Substitutions in a minibinder directed at RuvC

The target was RuvC, the bacterial enzyme that resolves Holliday junctions.

Target sequence: MKTKFQEDFILALYPFSRGFAFVLFKGPNSPFDWGIKEIKEKHKNAKILETIKELIDRYSPEVIVIEDALDHASRRSFRIKKLYRMLTHLAATEYIDLFRFSNSAVKEYFASVGATTKYEIALAIGRQIPAFGHRLPRIRKPWMSADPRQSLFDAAALGLVYYGSIGIPSPYNPVSS

Starting binder, 70 residues: MSRIQYLKQQIKENLFYVEMLEKQLANGEGDSPAELRRKIAETHEEFKGLRKQLDEAKAAQRAAEAAAAQ

Predicted complex (target, then binder):
Amino acid sequence: MKTKFQEDFILALYPFSRGFAFVLFKGPNSPFDWGIKEIKEKHKNAKILETIKELIDRYSPEVIVIEDALDHASRRSFRIKKLYRMLTHLAATEYIDLFRFSNSAVKEYFASVGATTKYEIALAIGRQIPAFGHRLPRIRKPWMSADPRQSLFDAAALGLVYYGSIGIPSPYNPVSS
Amino acid sequence: MSRIQYLKQQIKENLFYVEMLEKQLANGEGDSPAELRRKIAETHEEFKGLRKQLDEAKAAQRAAEAAAAQ
């Protein structure tokens, strides 16, 4: 692969009800920084955007990757859809290339390597990226609150789909039994 | 390569270098602790200069784009 692709900082972001998760990639197997930022303030979008701007200032990423959730078919809340529009504007003013992937695009990518549920996708990522192996979310029943650790893996999944889209094959190998 | 792209690359190289120096300091490897701390401080000063130049380059680019849109 060309050195330029492997040297770019890729900032993958996944907003959720209590804040957002991020993964900064320096390569397809190489997270440089990551986190789950929970936001207590009522005006979550403004604080989330401020926090993302701090990440942009610190790391100067070449690429931002987010979910493609702006159509009417999306199940994301109106607040999160608005946040995605605000992020689109921020990326443009900061001269960062923005890429969007739908939930179905992420599922299709991971189905090709045998992972079909969000939890199976998280398992695949945890095997592929050792730093994330001990951060896996608990298996959740429908009545249980969402585990914020899942959002970390949702952000990572978007980043890995991005690398696949530019010709870098998934490094995931199924676990041999 | 554009000036913005060039400066982003320089910032990234600084961040990798600081990460390496901090690991060496934590592990007791490489240069003496005093020398490692000096190199980290010097590299942080370089980062601040590069960050300023990047902000200026973005502002110049925005101004040029605004003028072209007139």

The site on RuvC combined acidic side chains (Glu7, Asp8, Asp57, Glu62, Glu94), aromatic rings (Phe9, Phe32, Tyr59, Tyr95), the basic Lys26 and Arg58, and loop backbone around Ser60 and Pro61. The binder faced it with two helices. All structures and binding effects described here were computed, not measured. Each variant was made from, and compared with, the current lead, initially the starting binder.

(1) Gln61→Phe was predicted to bind far more weakly. Gln61, on the binder's second helix, had rested against target Tyr95, and the variant could not be placed reliably on RuvC. A rigid phenyl ring may have been too bulky beside the tyrosine.

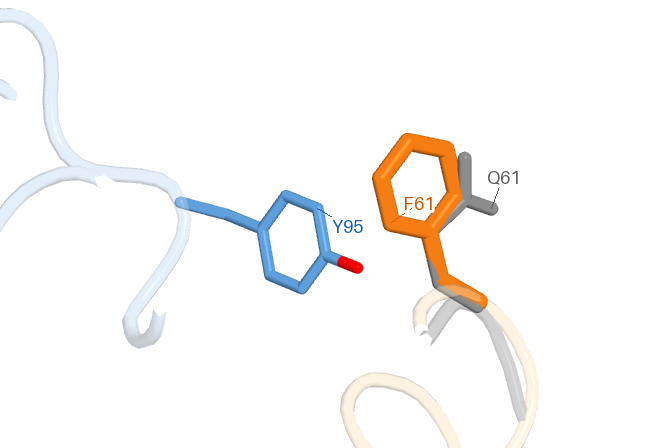
Gln61→Phe overlaid on the earlier pose near Tyr95, with the old side chain gray, the new one orange and target residues blue. Only one of the repeated predictions is pictured each time, with dashes for its possible hydrogen bonds; a bond that most other predictions lack is treated as absent in the text.

(2) Phe47→Trp was predicted to bind better and became the current lead. On helix 2, the phenylalanine had only grazed target Asp57 and Arg58. Tryptophan packed against Arg58 and hydrogen-bonded to its backbone, so the gain plausibly came from the larger ring and its NH donor, which phenylalanine lacks.

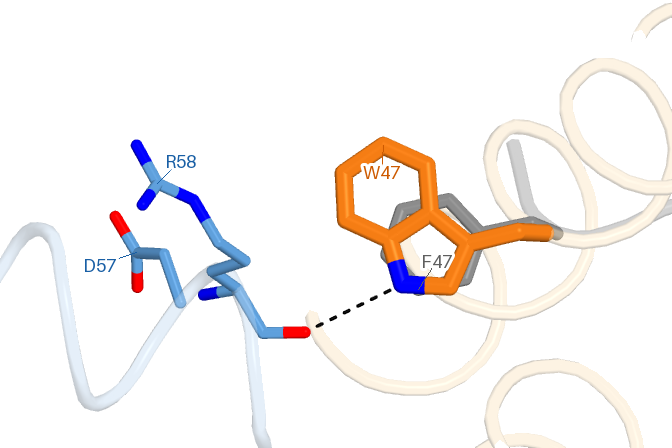
Phe47→Trp beside target Asp57 and Arg58.

(3) Lys58→Arg scored far below the current lead. The helix 2 lysine had formed a salt bridge with target Glu94 and lain against Tyr95, whereas the arginine variant had no dependable binding mode. Since the charge was preserved, the broader guanidinium group may have fitted this spot poorly.

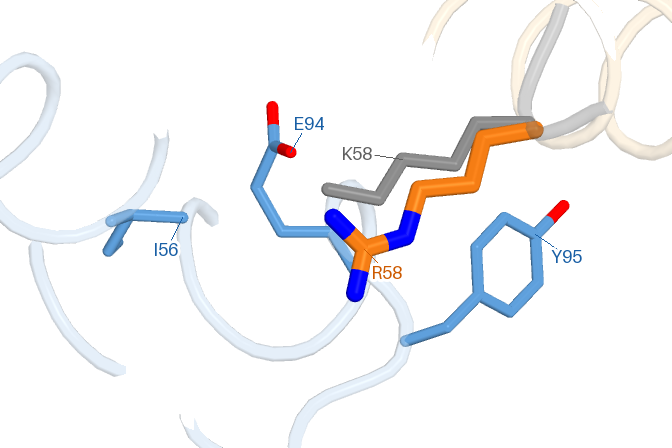
Lys58→Arg overlaid on the earlier pose, with target Ile56, Glu94 and Tyr95.

(4) Arg51→Glu was expected to hurt binding. Arg51, on helix 2, had packed and formed a salt bridge with target Asp57. Glutamate kept no stable contact, and the binder adopted a different pose, consistent with repulsion between the acids.

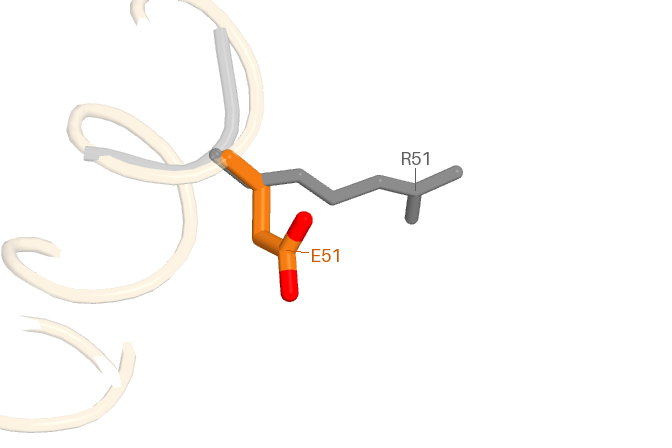
Arg51→Glu with the old binder overlaid on the new pose and no target residue close enough to draw.

(5) Together, Ile4→Asp, Gln9→Leu, Arg51→Phe and Glu65→Asp were predicted to bind much worse. On helix 1, Ile4 had packed against target Tyr95 and Gln9 had brushed Glu62; on helix 2, Arg51 had paired with Asp57 and Glu65 had hydrogen-bonded to Tyr95. The variant's placement was uncertain. Lost nonpolar surface, lost charge or a shortened acid could each have contributed.

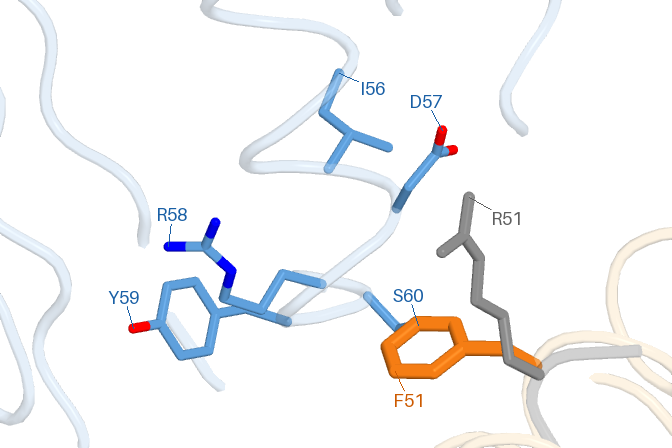
Arg51→Phe overlaid on the earlier pose, with target Ile56 through Ser60.

(6) With Glu65→Leu, the binder scored far below the current lead and had no reliable pose. Glu65, near the end of helix 2, had both packed against target Tyr95 and hydrogen-bonded to it. Leucine can pack but cannot accept a hydrogen bond, suggesting that the polar interaction mattered.

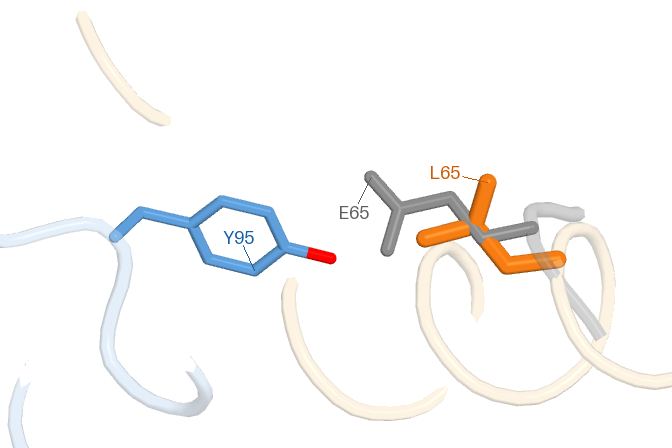
Glu65→Leu beside target Tyr95.

(7) Trp47→Leu was predicted to bind far more weakly. Leucine lacks the ring and NH group with which tryptophan had engaged target Arg58, and no trustworthy complex emerged. In this sequence background, the binder apparently relied on that contact.

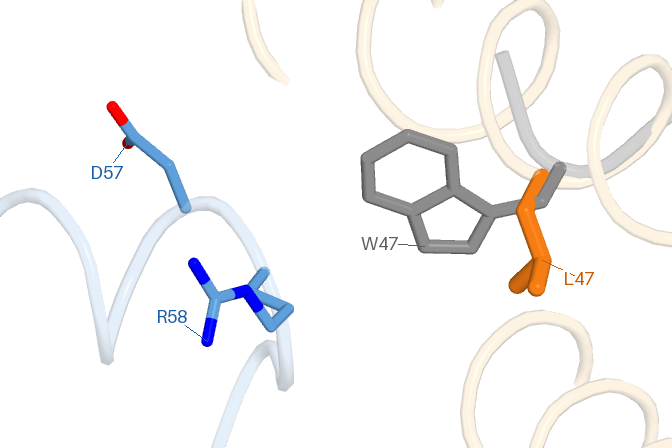
Trp47→Leu overlaid on the earlier pose, with target Asp57 and Arg58.

(8) Lys12→Leu was expected to hurt greatly. From helix 1, Lys12 had formed salt bridges with target Asp8 and Glu62, hydrogen-bonded to the Glu7 backbone and packed against Glu7, Phe9 and Glu62. The variant could not be positioned with confidence, probably because a shorter, nonpolar side chain offered little to this acidic patch.

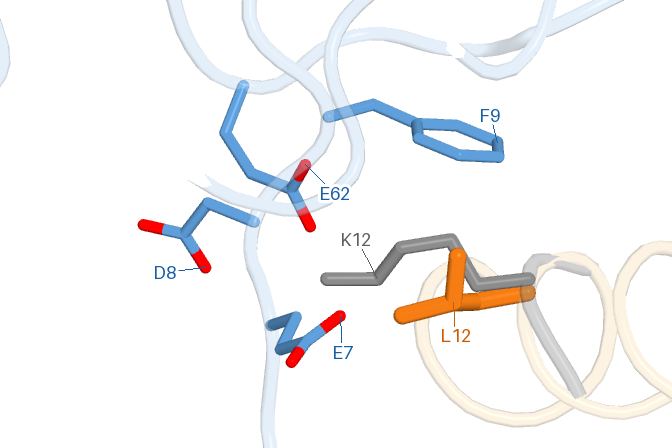
Lys12→Leu overlaid on the earlier pose, with target Glu7, Asp8, Phe9 and Glu62.

(9) Glu65→Arg was predicted to bind much worse, leaving no well-defined pose in place of the glutamate's contacts with target Tyr95. Arginine donates hydrogen bonds but is a poor acceptor. Taken with the leucine variant, this suggested that the tyrosine hydroxyl favored an acceptor here.

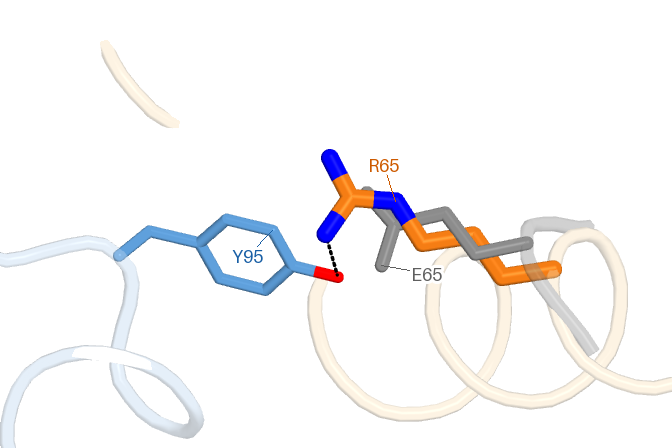
Glu65→Arg beside target Tyr95.

(10) Phe16→Val was predicted to bind more tightly and was carried forward with Trp47 as the current lead. The helix 1 phenylalanine had packed against target Lys26, while valine only skimmed Phe32. Elsewhere, binder Lys8 gained packing against target Glu62. Removing the ring may have let the helix settle more favorably.

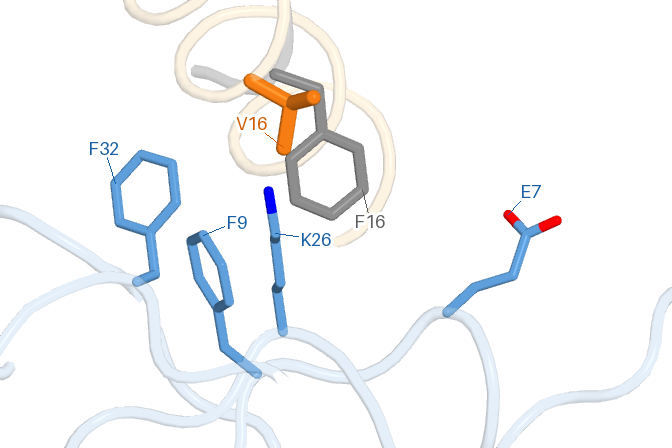
Phe16→Val with target Glu7, Phe9, Lys26 and Phe32.

(11) Leu15→Arg scored far below the current lead. Leu15, on helix 1, had nestled among target Phe9, Phe32 and Tyr59, of which arginine retained only Phe9. Binder Lys8 also lost its hold on target Ser60, Pro61 and Glu62, and binder Asp55 came close to the like-charged target Asp57. A long, charged side chain in this aromatic cluster seemed to disturb the wider interface.

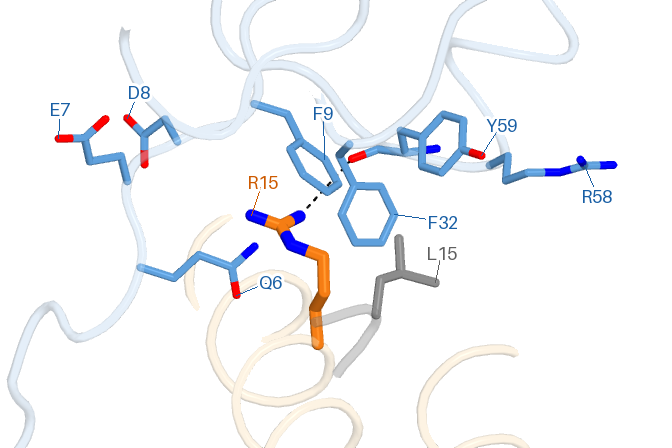
Leu15→Arg with target residues including Phe9, Phe32 and Tyr59.

(12) The combination of Lys8→Glu, Ile11→Tyr, Leu15→Phe and Arg51→Val was predicted to bind far worse and gave no credible pose. Lys8, on helix 1, had packed against target Ser60 and Glu62 and hydrogen-bonded to the Pro61 and Tyr95 backbone. Ile11 had rested on Ser60, Leu15 in the aromatic cluster and Arg51 against Asp57. Glutamate cannot donate those hydrogen bonds, and the added rings may have crowded the site, but no substitution could be singled out.

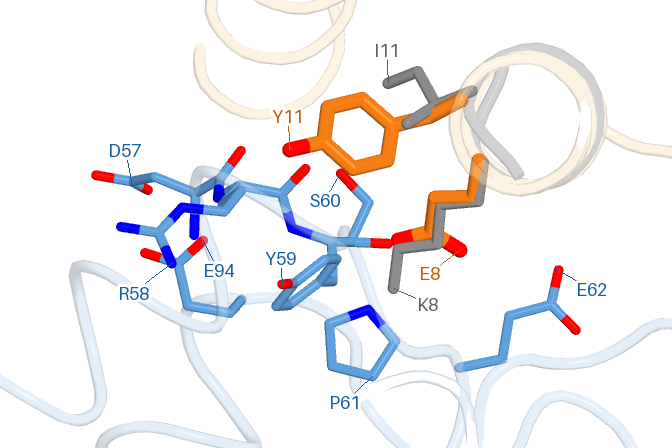
Lys8→Glu and Ile11→Tyr overlaid on the earlier pose, with target Asp57 through Glu62 and Glu94.

(13) Val16→Gln was predicted to bind more weakly. Valine had lightly touched target Phe32, and glutamine made similarly faint contact with Phe32 and Lys26, so the contacts did not explain the loss. That valine scored above both phenylalanine and glutamine suggested a preference for a small side chain.

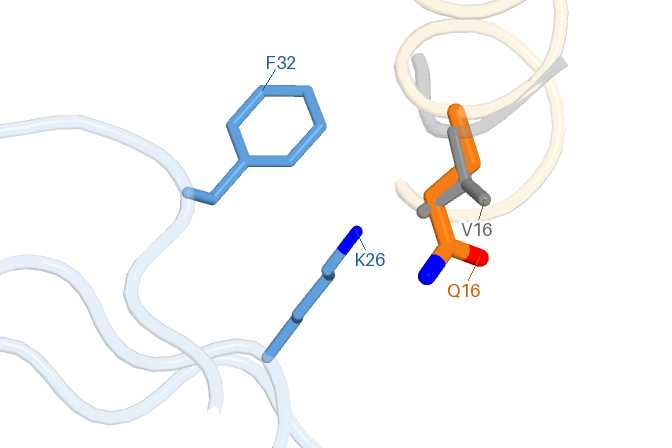
Val16→Gln beside target Lys26 and Phe32.

(14) Glu13→Asp, Glu19→Lys, Trp47→Phe and Leu54→Ser were jointly expected to hurt binding greatly. On helix 1, Glu19 had formed a salt bridge with target Lys26; lysine lost it, but still packed against Phe32 and hydrogen-bonded to its backbone. Phe47 packed against target Arg58 without tryptophan's hydrogen bond. Position 13 remained out of steady contact, and position 54 still grazed target Ser60. Binder Lys12 gained a salt bridge with target Glu7, while binder Asp55 approached target Asp57. The lost polar bonds were plausible causes, but were not separated here.

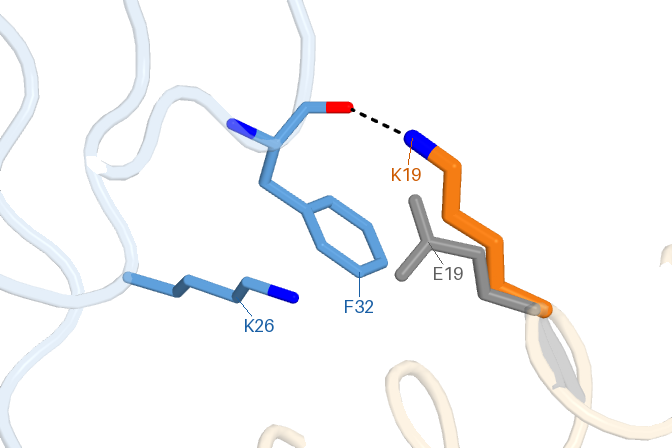
Glu19→Lys beside target Lys26 and Phe32.

(15) Together, Met20→Lys, Glu42→Gln, Trp47→Leu and Gln61→Leu were predicted to bind better and became the current lead. Positions 20 and 42 had no steady target contact before or after. Leu61 packed against target Tyr95, as glutamine had. Leu47 lost contact with the target, but binder Arg51 gave up its salt bridge with Asp57 and took over packing against Arg58 and hydrogen-bonding to its backbone. This may explain why Leu47 was tolerated here although it had hurt in variant 7. The gain could not be assigned to any one substitution.

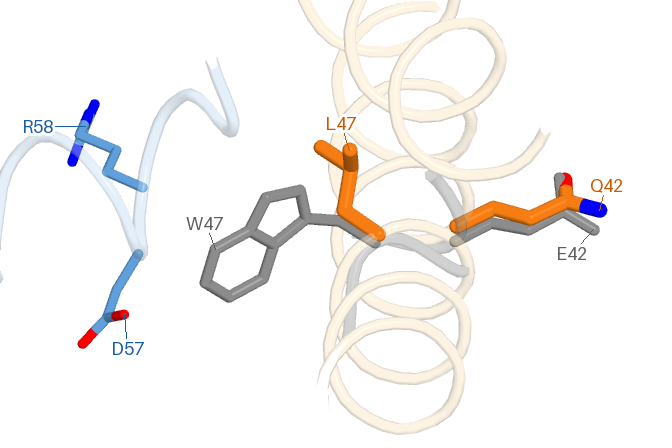
Trp47→Leu and Glu42→Gln, with target Asp57 and Arg58.

Variant 15 was the best design overall and was predicted to bind far better than the starting binder, with a confidently modelled interface. It carried Phe16→Val, Met20→Lys, Glu42→Gln, Phe47→Leu and Gln61→Leu.

Final sequence: MSRIQYLKQQIKENLVYVEKLEKQLANGEGDSPAELRRKIAQTHEELKGLRKQLDEAKAALRAAEAAAAQ

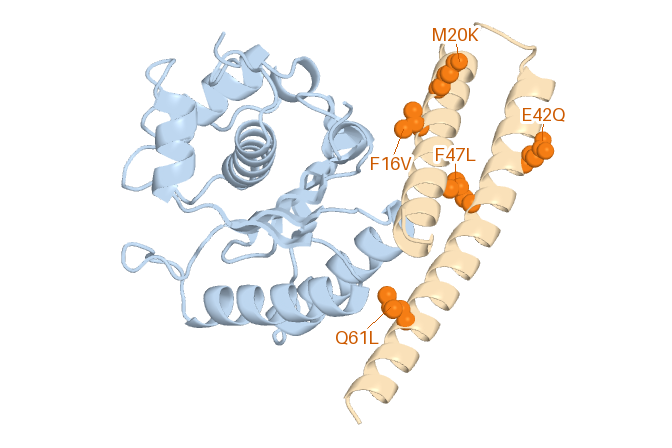
The final complex, with the target pale blue, the binder pale orange and side chains differing from the start as orange spheres.

On helix 1, the predictions favored Lys12 at the target's acidic Glu7–Asp8 patch, Leu15 among Phe9, Phe32 and Tyr59, and a small valine at position 16. Binder Lys8 against the Ser60–Glu62 loop and Glu19 opposite Lys26 were also retained, though tested only in combinations. On helix 2, they favored surrounding target Tyr95 with Lys58, which also paired with Glu94, a flexible, medium-sized residue at 61, the acceptor Glu65 and the untested Arg62. The target Arg58 backbone appeared to need a hydrogen-bond donor, supplied by either Trp47 or Arg51. The predictions argued against leucine at binder position 12, arginine at 15 or 58, phenylalanine or glutamine at 16, an acid at 51, phenylalanine at 61, and leucine or arginine at 65.